# Fitting a nanobody to a cysteine-rich repeat protein

The target is a cysteine-rich repeat protein from Pseudomonadota, or possibly one domain of it. The binding site is a largely helical surface with a short loop, mixing charged and polar side chains with hydrophobic ones.

Target sequence: MTRFLFAVVPLVLLTSAASAQQQGRDACSRDASRFCRAHLSEGDQVVLACLKEHRSRLSKACQQTLADHGQ

Starting nanobody: QVQLQESGGGLVQAGGSLRLSCAASGNIGVIIAMGWYRQAPGKERELVAGIDYLGSIKYADSVKGRFTISRDNAKNTVYLQMNSLKPEDTAVYYCAVLVLRFLGRESFKRYWGQGTQVTVSS

Folding the sequences together gives this model.
Amino acid sequence: MTRFLFAVVPLVLLTSAASAQQQGRDACSRDASRFCRAHLSEGDQVVLACLKEHRSRLSKACQQTLADHGQ
Amino acid sequence: QVQLQESGGGLVQAGGSLRLSCAASGNIGVIIAMGWYRQAPGKERELVAGIDYLGSIKYADSVKGRFTISRDNAKNTVYLQMNSLKPEDTAVYYCAVLVLRFLGRESFKRYWGQGTQVTVSS
Repeated sequence: MTRFLFAVVPLVLLTSAASAQQQGRDACSRDASRFCRAHLSEGDQVVLACLKEHRSRLSKACQQTLADHGQ
Repeated sequence: QVQLQESGGGLVQAGGSLRLSCAASGNIGVIIAMGWYRQAPGKERELVAGIDYLGSIKYADSVKGRFTISRDNAKNTVYLQMNSLKPEDTAVYYCAVLVLRFLGRESFKRYWGQGTQVTVSS
């Protein structure tokens, strides 16, 4: 009678600067869809302005991403 | 650079159907929104249908109930199923994507396909 055991192996995630940048972009993409949905079919600068207007409500990752890029 | 490959346009009789496809390729980054716009001669380009990063969908009032947008995230591809076509749907249809780009460049950039002609004869 064969019993299989599920072992939880902790995955050590090795994050790079490129992976961290992708996570920041994903966070801002979610926040744009949440707070700026009406502007997604409008001009490119309108979406950025909308995110800045809603800065205090953005996820921390998106806030940091904007700050890291001088926004 | 992002390239958009559109297909599926053509000539169809009123009441017919067409399915448009648009595949995005290149240095995409993160696609925030994908959609379809159209422009008839002498008119401004208008949004027909869009789908955002969270899957929320928007349609122009003139196409609701007749057109369906969908996407395949694994292929970065968006589709427009156009049913019950009318002569007033005749236009050049453009695929568009809004992406969040890399640092030190424009934060958001919209890319456009070359357009595909849809002609609906009465």

Residues are numbered sequentially along each chain, not by an antibody scheme. The nanobody meets the target with its three binding loops, CDR1 to CDR3, and some framework residues. Each round mutates the best nanobody so far, the current lead, and is compared with it. All structures and outcomes here are computed rather than measured.

Round 1. The mutations are Tyr53→Phe/Leu100→Pro/Phe108→Tyr. In CDR2, Tyr53 hydrogen-bonds to target Asp26 and rests on target Ser29 and Arg30. In CDR3, Leu100 touches target Arg25, and Phe108 covers target Val47, Leu48 and Leu51. Scoring suggests much poorer binding, so the starting design stays. No reliable pose emerges. Proline may distort the loop, or the added hydroxyl may suit a hydrophobic patch badly, but the effects cannot be separated.

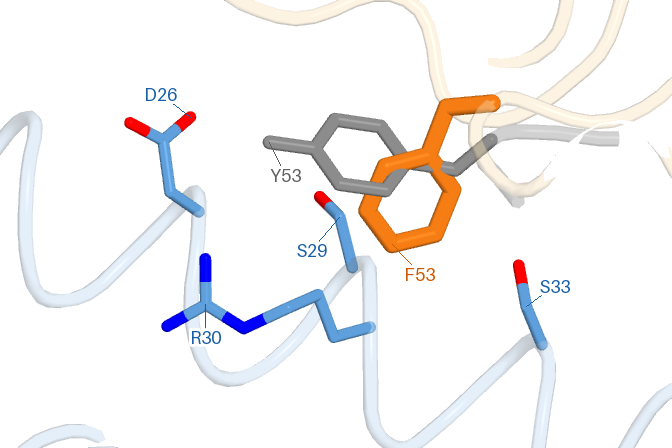
Tyr53→Phe is overlaid on the earlier pose, with the old side chain gray, the new one orange, and target Asp26, Ser29, Arg30 and Ser33 blue. The close-ups each come from a single predicted structure, whose polar contacts are dashed; the text follows the consensus of the predictions, so the two can differ.

Round 2. Val30→Ser alters a CDR1 residue that leans on target Arg25. With this mutation, predicted affinity climbs sharply, and the variant becomes the current lead. Serine keeps that contact and hydrogen-bonds to target Asp26 and Ser29, while the binder's Gly29 backbone bonds to target Gln22. The hydroxyl probably satisfies polar partners that valine cannot, outweighing losses such as the bond from binder Tyr53 to target Asp26.

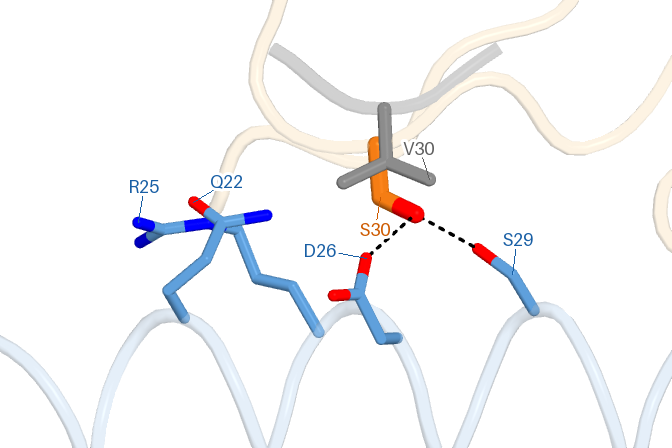
Val30→Ser is shown beside target Gln22, Arg25, Asp26 and Ser29.

Round 3. This round combines Asp52→Leu/Tyr53→Phe/Phe102→Tyr. Asp52 in CDR2 forms a salt bridge with target Arg37, Tyr53 lies against target Asp26, Ser29 and Arg30, and Phe102 in CDR3 touches target Arg25, Thr65 and His69. The predicted effect is strongly unfavorable for binding, and the set is dropped. The variant cannot be placed with confidence. Losing the salt bridge is a plausible cause, though it is not tested alone.

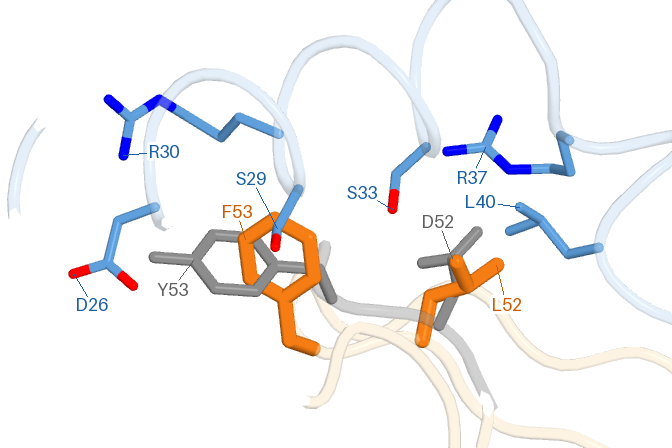
Tyr53→Phe/Asp52→Leu is overlaid on the earlier pose near target Asp26, Ser29, Arg30, Ser33, Arg37 and Leu40.

Round 4. Leu54→Lys replaces a CDR2 leucine lying against target Arg30, Ser33 and Arg34. Scoring suggests far weaker binding, and leucine stays. There is no dependable pose to inspect, but repulsion is a reasonable inference. Leucine can rest on the hydrocarbon stems of the two arginines, whereas lysine brings another positive charge close to theirs.

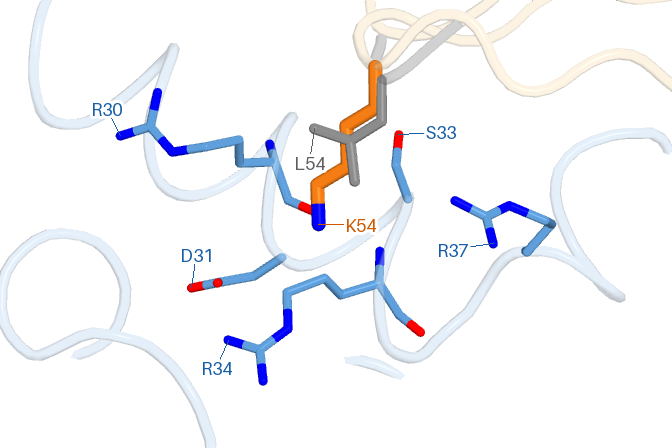
Leu54→Lys is overlaid on the earlier pose near target Arg30, Ser33, Arg34 and Arg37.

Round 5. Leu100→Val shortens a CDR3 side chain that touches target Arg25. Modelled affinity climbs, and the mutation is carried forward. Valine retains the contact, the binder's Arg101 backbone gains a hydrogen bond to the same arginine, and binder Phe102 reaches target Leu66. The shorter side chain may let the loop settle closer to the helix.

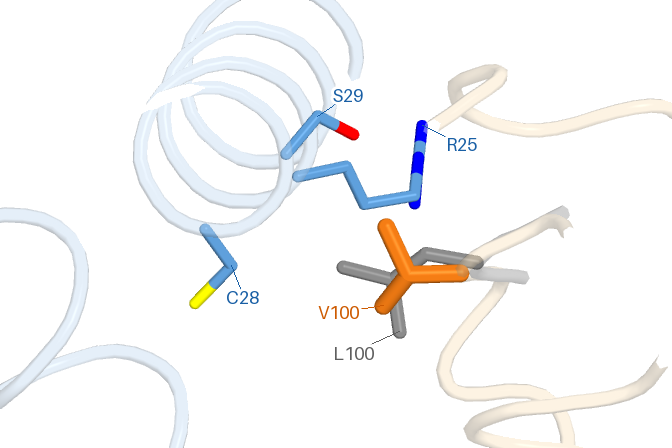
Leu100→Val is shown with target Arg25, Cys28 and Ser29.

Round 6. The mutations are Ser56→Gly/Ser107→Leu/Phe108→Leu. Ser56 in CDR2 hydrogen-bonds to target Arg37, Ser107 in CDR3 has no consistent partner, and Phe108 covers target Val47, Leu48 and Leu51. The computed effect is favorable for binding, and all three enter the current lead. Gly56 only grazes target Arg37, Leu107 meets target Leu66 and His69, and Leu108 keeps target Val47 and Leu48. Binder Phe102 gives up target Thr65, Leu66 and His69 while gaining a backbone bond to target Arg25. A better hydrophobic fit for CDR3 seems likely, but no single mutation can take the credit.

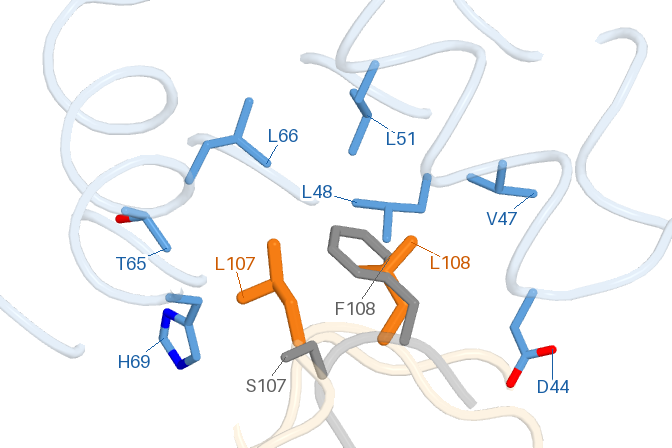
Phe108→Leu/Ser107→Leu is shown with target Val47, Leu48, Leu51, Leu66 and His69.

Round 7. Asp52→Lys/Gly56→Asp/Phe102→Asp changes the charge at three positions. Asp52 pairs with target Arg37, Gly56 brushes that arginine, and the Phe102 backbone bonds to target Arg25. Scoring suggests much poorer binding, and the current lead stands. No trustworthy pose results. Lysine may turn a salt bridge into repulsion, although either new aspartate could also contribute.

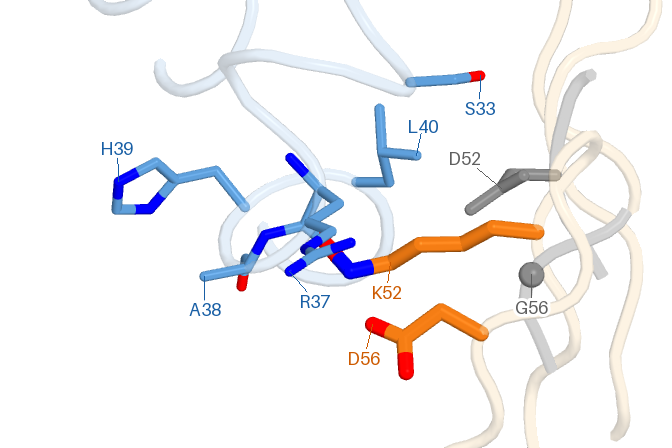
Asp52→Lys/Gly56→Asp is shown near target Ser33, Arg37 and Leu40.

Round 8. Ser30→Thr adds a methyl group to the serine that hydrogen-bonds to target Asp26 and Ser29. Predicted affinity slips, so serine remains. Threonine bonds to target Gln22 and Asp26 but misses target Ser29, and the binder's Gly29 backbone loses its bond. The hydroxyl still finds partners, but the branch probably disturbs the local fit.

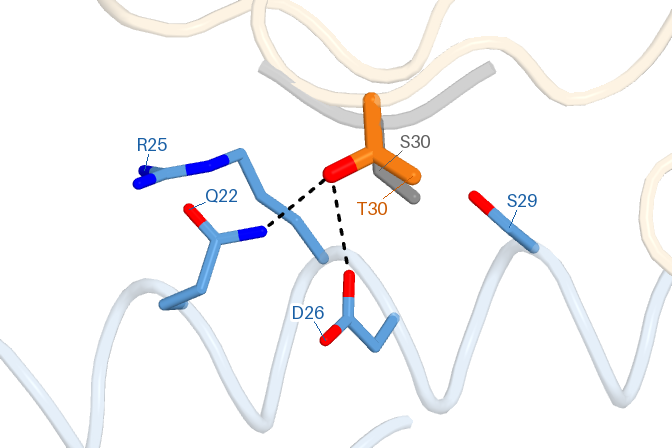
Ser30→Thr is shown beside target Gln22, Arg25, Asp26 and Ser29.

Round 9. Gly56→Ser restores the original residue where glycine scarcely reaches target Arg37. The predicted effect is about neutral for binding, and glycine is kept. Serine regains its hydrogen bond to the arginine, but that bond may do little more than replace one with water. This suggests that the gain in round 6 comes mainly from the CDR3 pair.

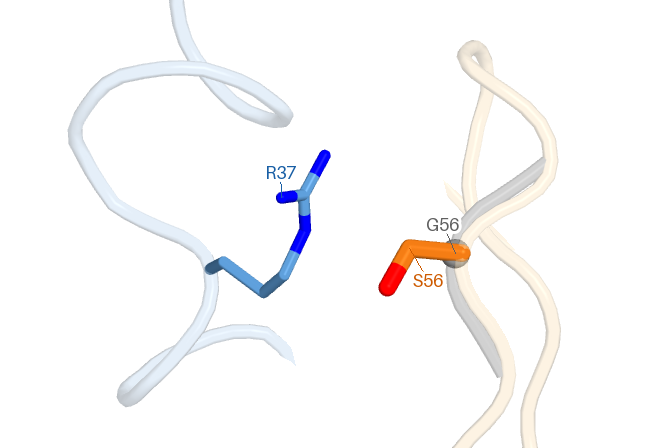
Gly56→Ser is shown next to target Arg37.

Round 10. Leu108→Asn puts a similarly sized amide where leucine touches target Val47 and Leu48. Scoring suggests far poorer binding, and the mutation is discarded. Asparagine only skims those residues and target Asp44, and the backbones of binder Arg101 and Phe102 lose their bonds to target Arg25. The patch appears to need a nonpolar partner, which may also position the rest of CDR3.

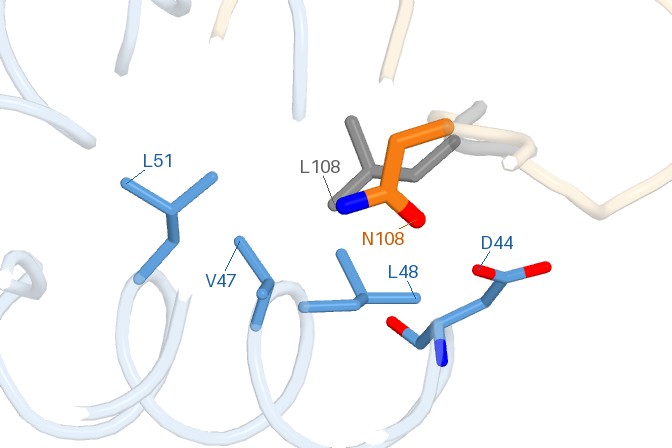
Leu108→Asn is shown with target Asp44, Val47, Leu48 and Leu51.

Round 11. Ser30→Val returns the starting residue in place of the serine bonded to target Asp26 and Ser29. Expected affinity falls steeply, and serine stays. Valine touches only target Arg25, and the bond from binder Gly29 to target Gln22 disappears. This mirrors round 2 and supports the idea that the hydroxyl still matters after CDR3 has changed.

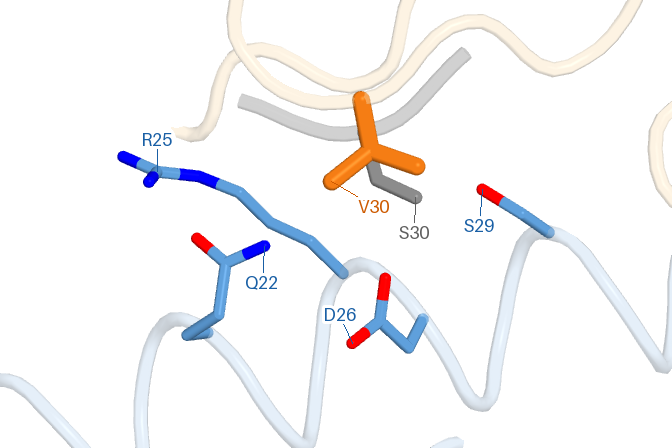
Ser30→Val is shown beside target Gln22, Arg25, Asp26 and Ser29.

Round 12. Val100→Phe introduces a ring where valine contacts target Arg25 and Cys28. The modelled effect is unfavorable for binding, so valine is retained. Phenylalanine additionally reaches target Ser29 and Leu51, but binder Arg101 loses its backbone bond to target Arg25. Bulk here probably displaces neighbors, so extra contacts need not mean a better fit.

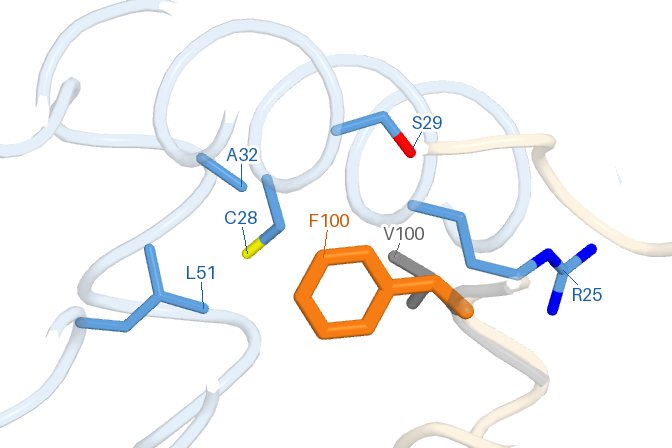
Val100→Phe is shown with target Arg25, Cys28, Ser29, Ala32 and Leu51.

Round 13. Leu98→Phe enlarges a CDR3 residue now resting on target Asp44 and Val47. Scoring suggests essentially unchanged binding, and leucine stays. The ring keeps both partners, while a few contacts elsewhere lapse, including binder Ala33 with target Leu40. This position seems to tolerate a larger hydrophobic group without profiting from it.

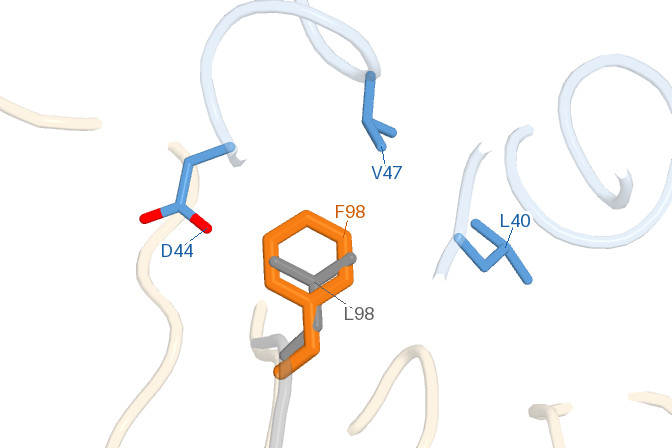
Leu98→Phe is shown near target Leu40, Asp44 and Val47.

Round 14. Ile32→Trp replaces a CDR1 residue seated against target Ser29, Ala32 and Leu40. Predicted affinity drops sharply, and isoleucine remains. Tryptophan touches more of the target and hydrogen-bonds to its Ser33, but the pose shifts. Framework Tyr37 loses its bond to the target's Ser41 backbone, and binder Asp52 and Leu54 lose some packing. The large ring probably pushes the nanobody out of register.

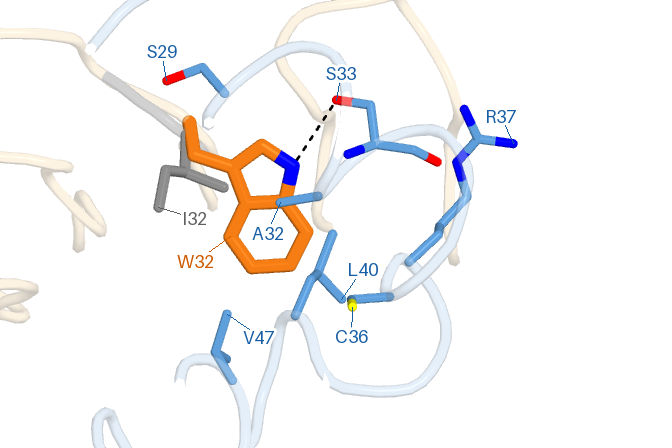
Ile32→Trp is shown among target Ser29, Ala32, Ser33, Cys36, Arg37, Leu40 and Val47.

Round 15. This round combines Gly56→Ser/Leu108→Phe/Lys109→Arg. Gly56 grazes target Arg37, Leu108 sits on target Val47 and Leu48, and Lys109 in CDR3 brushes target Asp44. The computed effect is strongly unfavorable for binding, and none is kept. Ser56 recovers its hydrogen bond, Arg109 stays marginal, and Phe108 trades target Val47 for Leu51. Binder Arg101 also loses its backbone bond. Since Gly56→Ser is about neutral alone, suspicion falls on the CDR3 pair, perhaps through the ring's bulk.

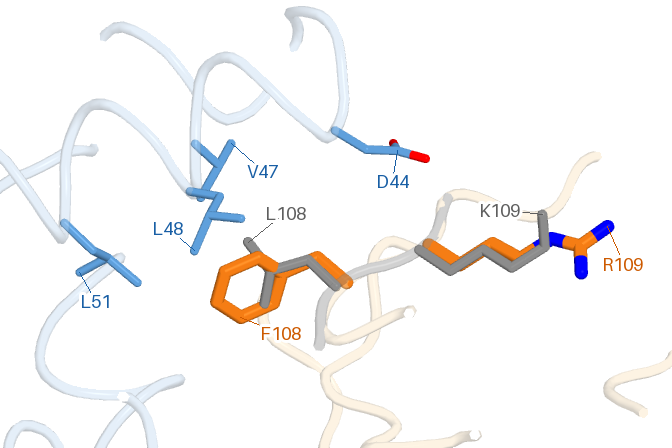
Leu108→Phe/Lys109→Arg is shown with target Asp44, Val47, Leu48 and Leu51.

Round 16. The mutations are Ile32→Ser/Leu54→Phe/Leu108→Lys. Ile32 contacts target Ser29, Ala32 and Leu40; Leu54 meets target Arg30, Ser33 and Arg34; and Leu108 covers target Val47 and Leu48. Scoring suggests much weaker binding, and the current lead is unchanged. No pose is convincing. Making two hydrophobic contacts polar may be responsible, but each mutation's share is unknown.

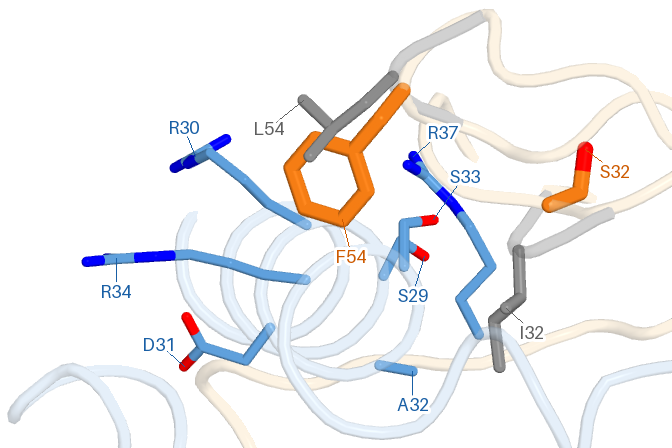
Leu54→Phe/Ile32→Ser is overlaid on the earlier pose near target Ser29, Arg30, Ala32, Ser33 and Arg34.

Round 17. Lys58→Ala trims a CDR2 side chain that lightly touches target Ala38 and Ser41. Modelled affinity is roughly preserved, and the current lead keeps lysine. Alanine makes no lasting contact, which suggests that this peripheral position contributes little.

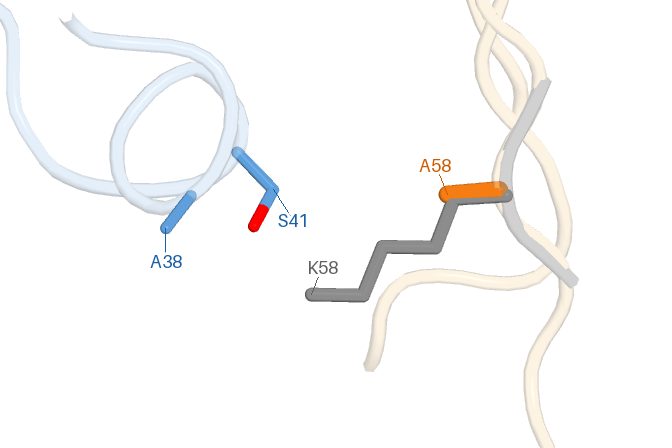
Lys58→Ala is shown near target Ala38 and Ser41.

Round 18. Tyr53→Glu replaces a tyrosine that lies on target Ser29 and Arg30 and bonds through its backbone to target Ser33. The predicted effect is strongly unfavorable for binding, and tyrosine stays. Glutamate keeps the packing partners and hydrogen-bonds to target Ser29, but the backbone bond goes, as does the bond from binder Ser30 to target Ser29. Glutamate may compete with CDR1 for that partner, and nearby target Asp26 may repel it.

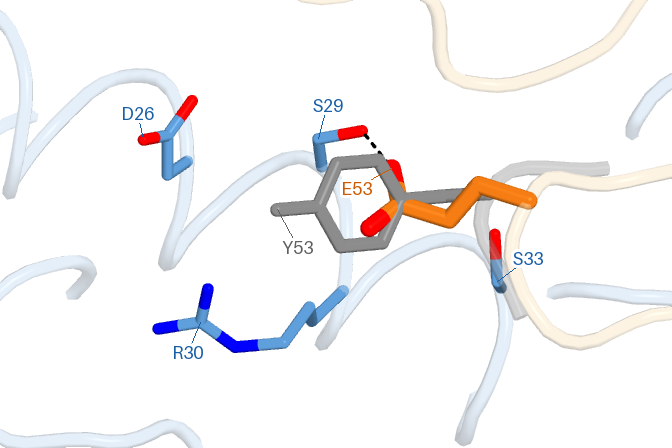
Tyr53→Glu is shown with target Asp26, Ser29, Arg30 and Ser33.

The best design overall comes from round 6. It carries Val30→Ser/Ser56→Gly/Leu100→Val/Ser107→Leu/Phe108→Leu, has a confidently modelled interface, and is predicted to bind far better than the starting nanobody.

Final sequence: QVQLQESGGGLVQAGGSLRLSCAASGNIGSIIAMGWYRQAPGKERELVAGIDYLGGIKYADSVKGRFTISRDNAKNTVYLQMNSLKPEDTAVYYCAVLVVRFLGRELLKRYWGQGTQVTVSS

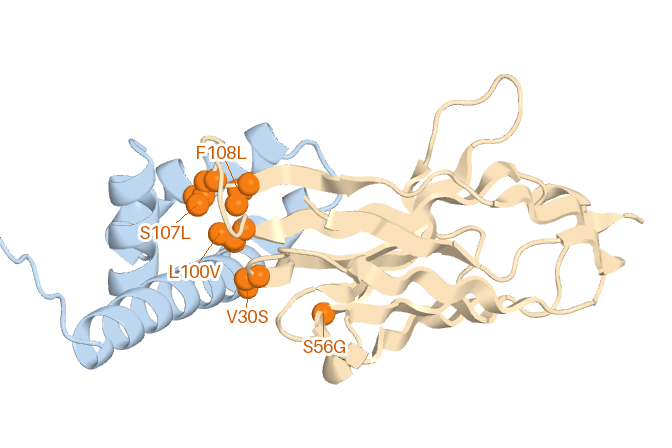
The final complex shows the target in pale blue, the binder in pale orange, and side chains that differ from the start as orange spheres.

## What this target wants from a binder

The predictions most clearly favor a small hydroxyl-bearing residue at binder position 30, facing target Asp26 and Ser29: serine beats threonine and far outdoes valine. In CDR3 they favor compact hydrophobic side chains, with Val100 against target Arg25 and Cys28, and Leu108 on target Val47 and Leu48. Leu107, against target Leu66 and His69, belongs to that arrangement but is never tested alone.

They also favor keeping the binder's medium-sized Ile32, aromatic Tyr53 and nonpolar Leu54. Acidic Asp52 opposite target Arg37 looks worth preserving, although that evidence comes from combined mutations. Binder Tyr37 and Arg110 hydrogen-bond to the target backbone from Leu40 to Glu42 and remain untested, while binder positions 56, 58 and 98 tolerate the single changes tried.

On the binder, the predictions argue against large rings at 32 and 100, lysine at 54, glutamate at 53 and a polar side chain at 108.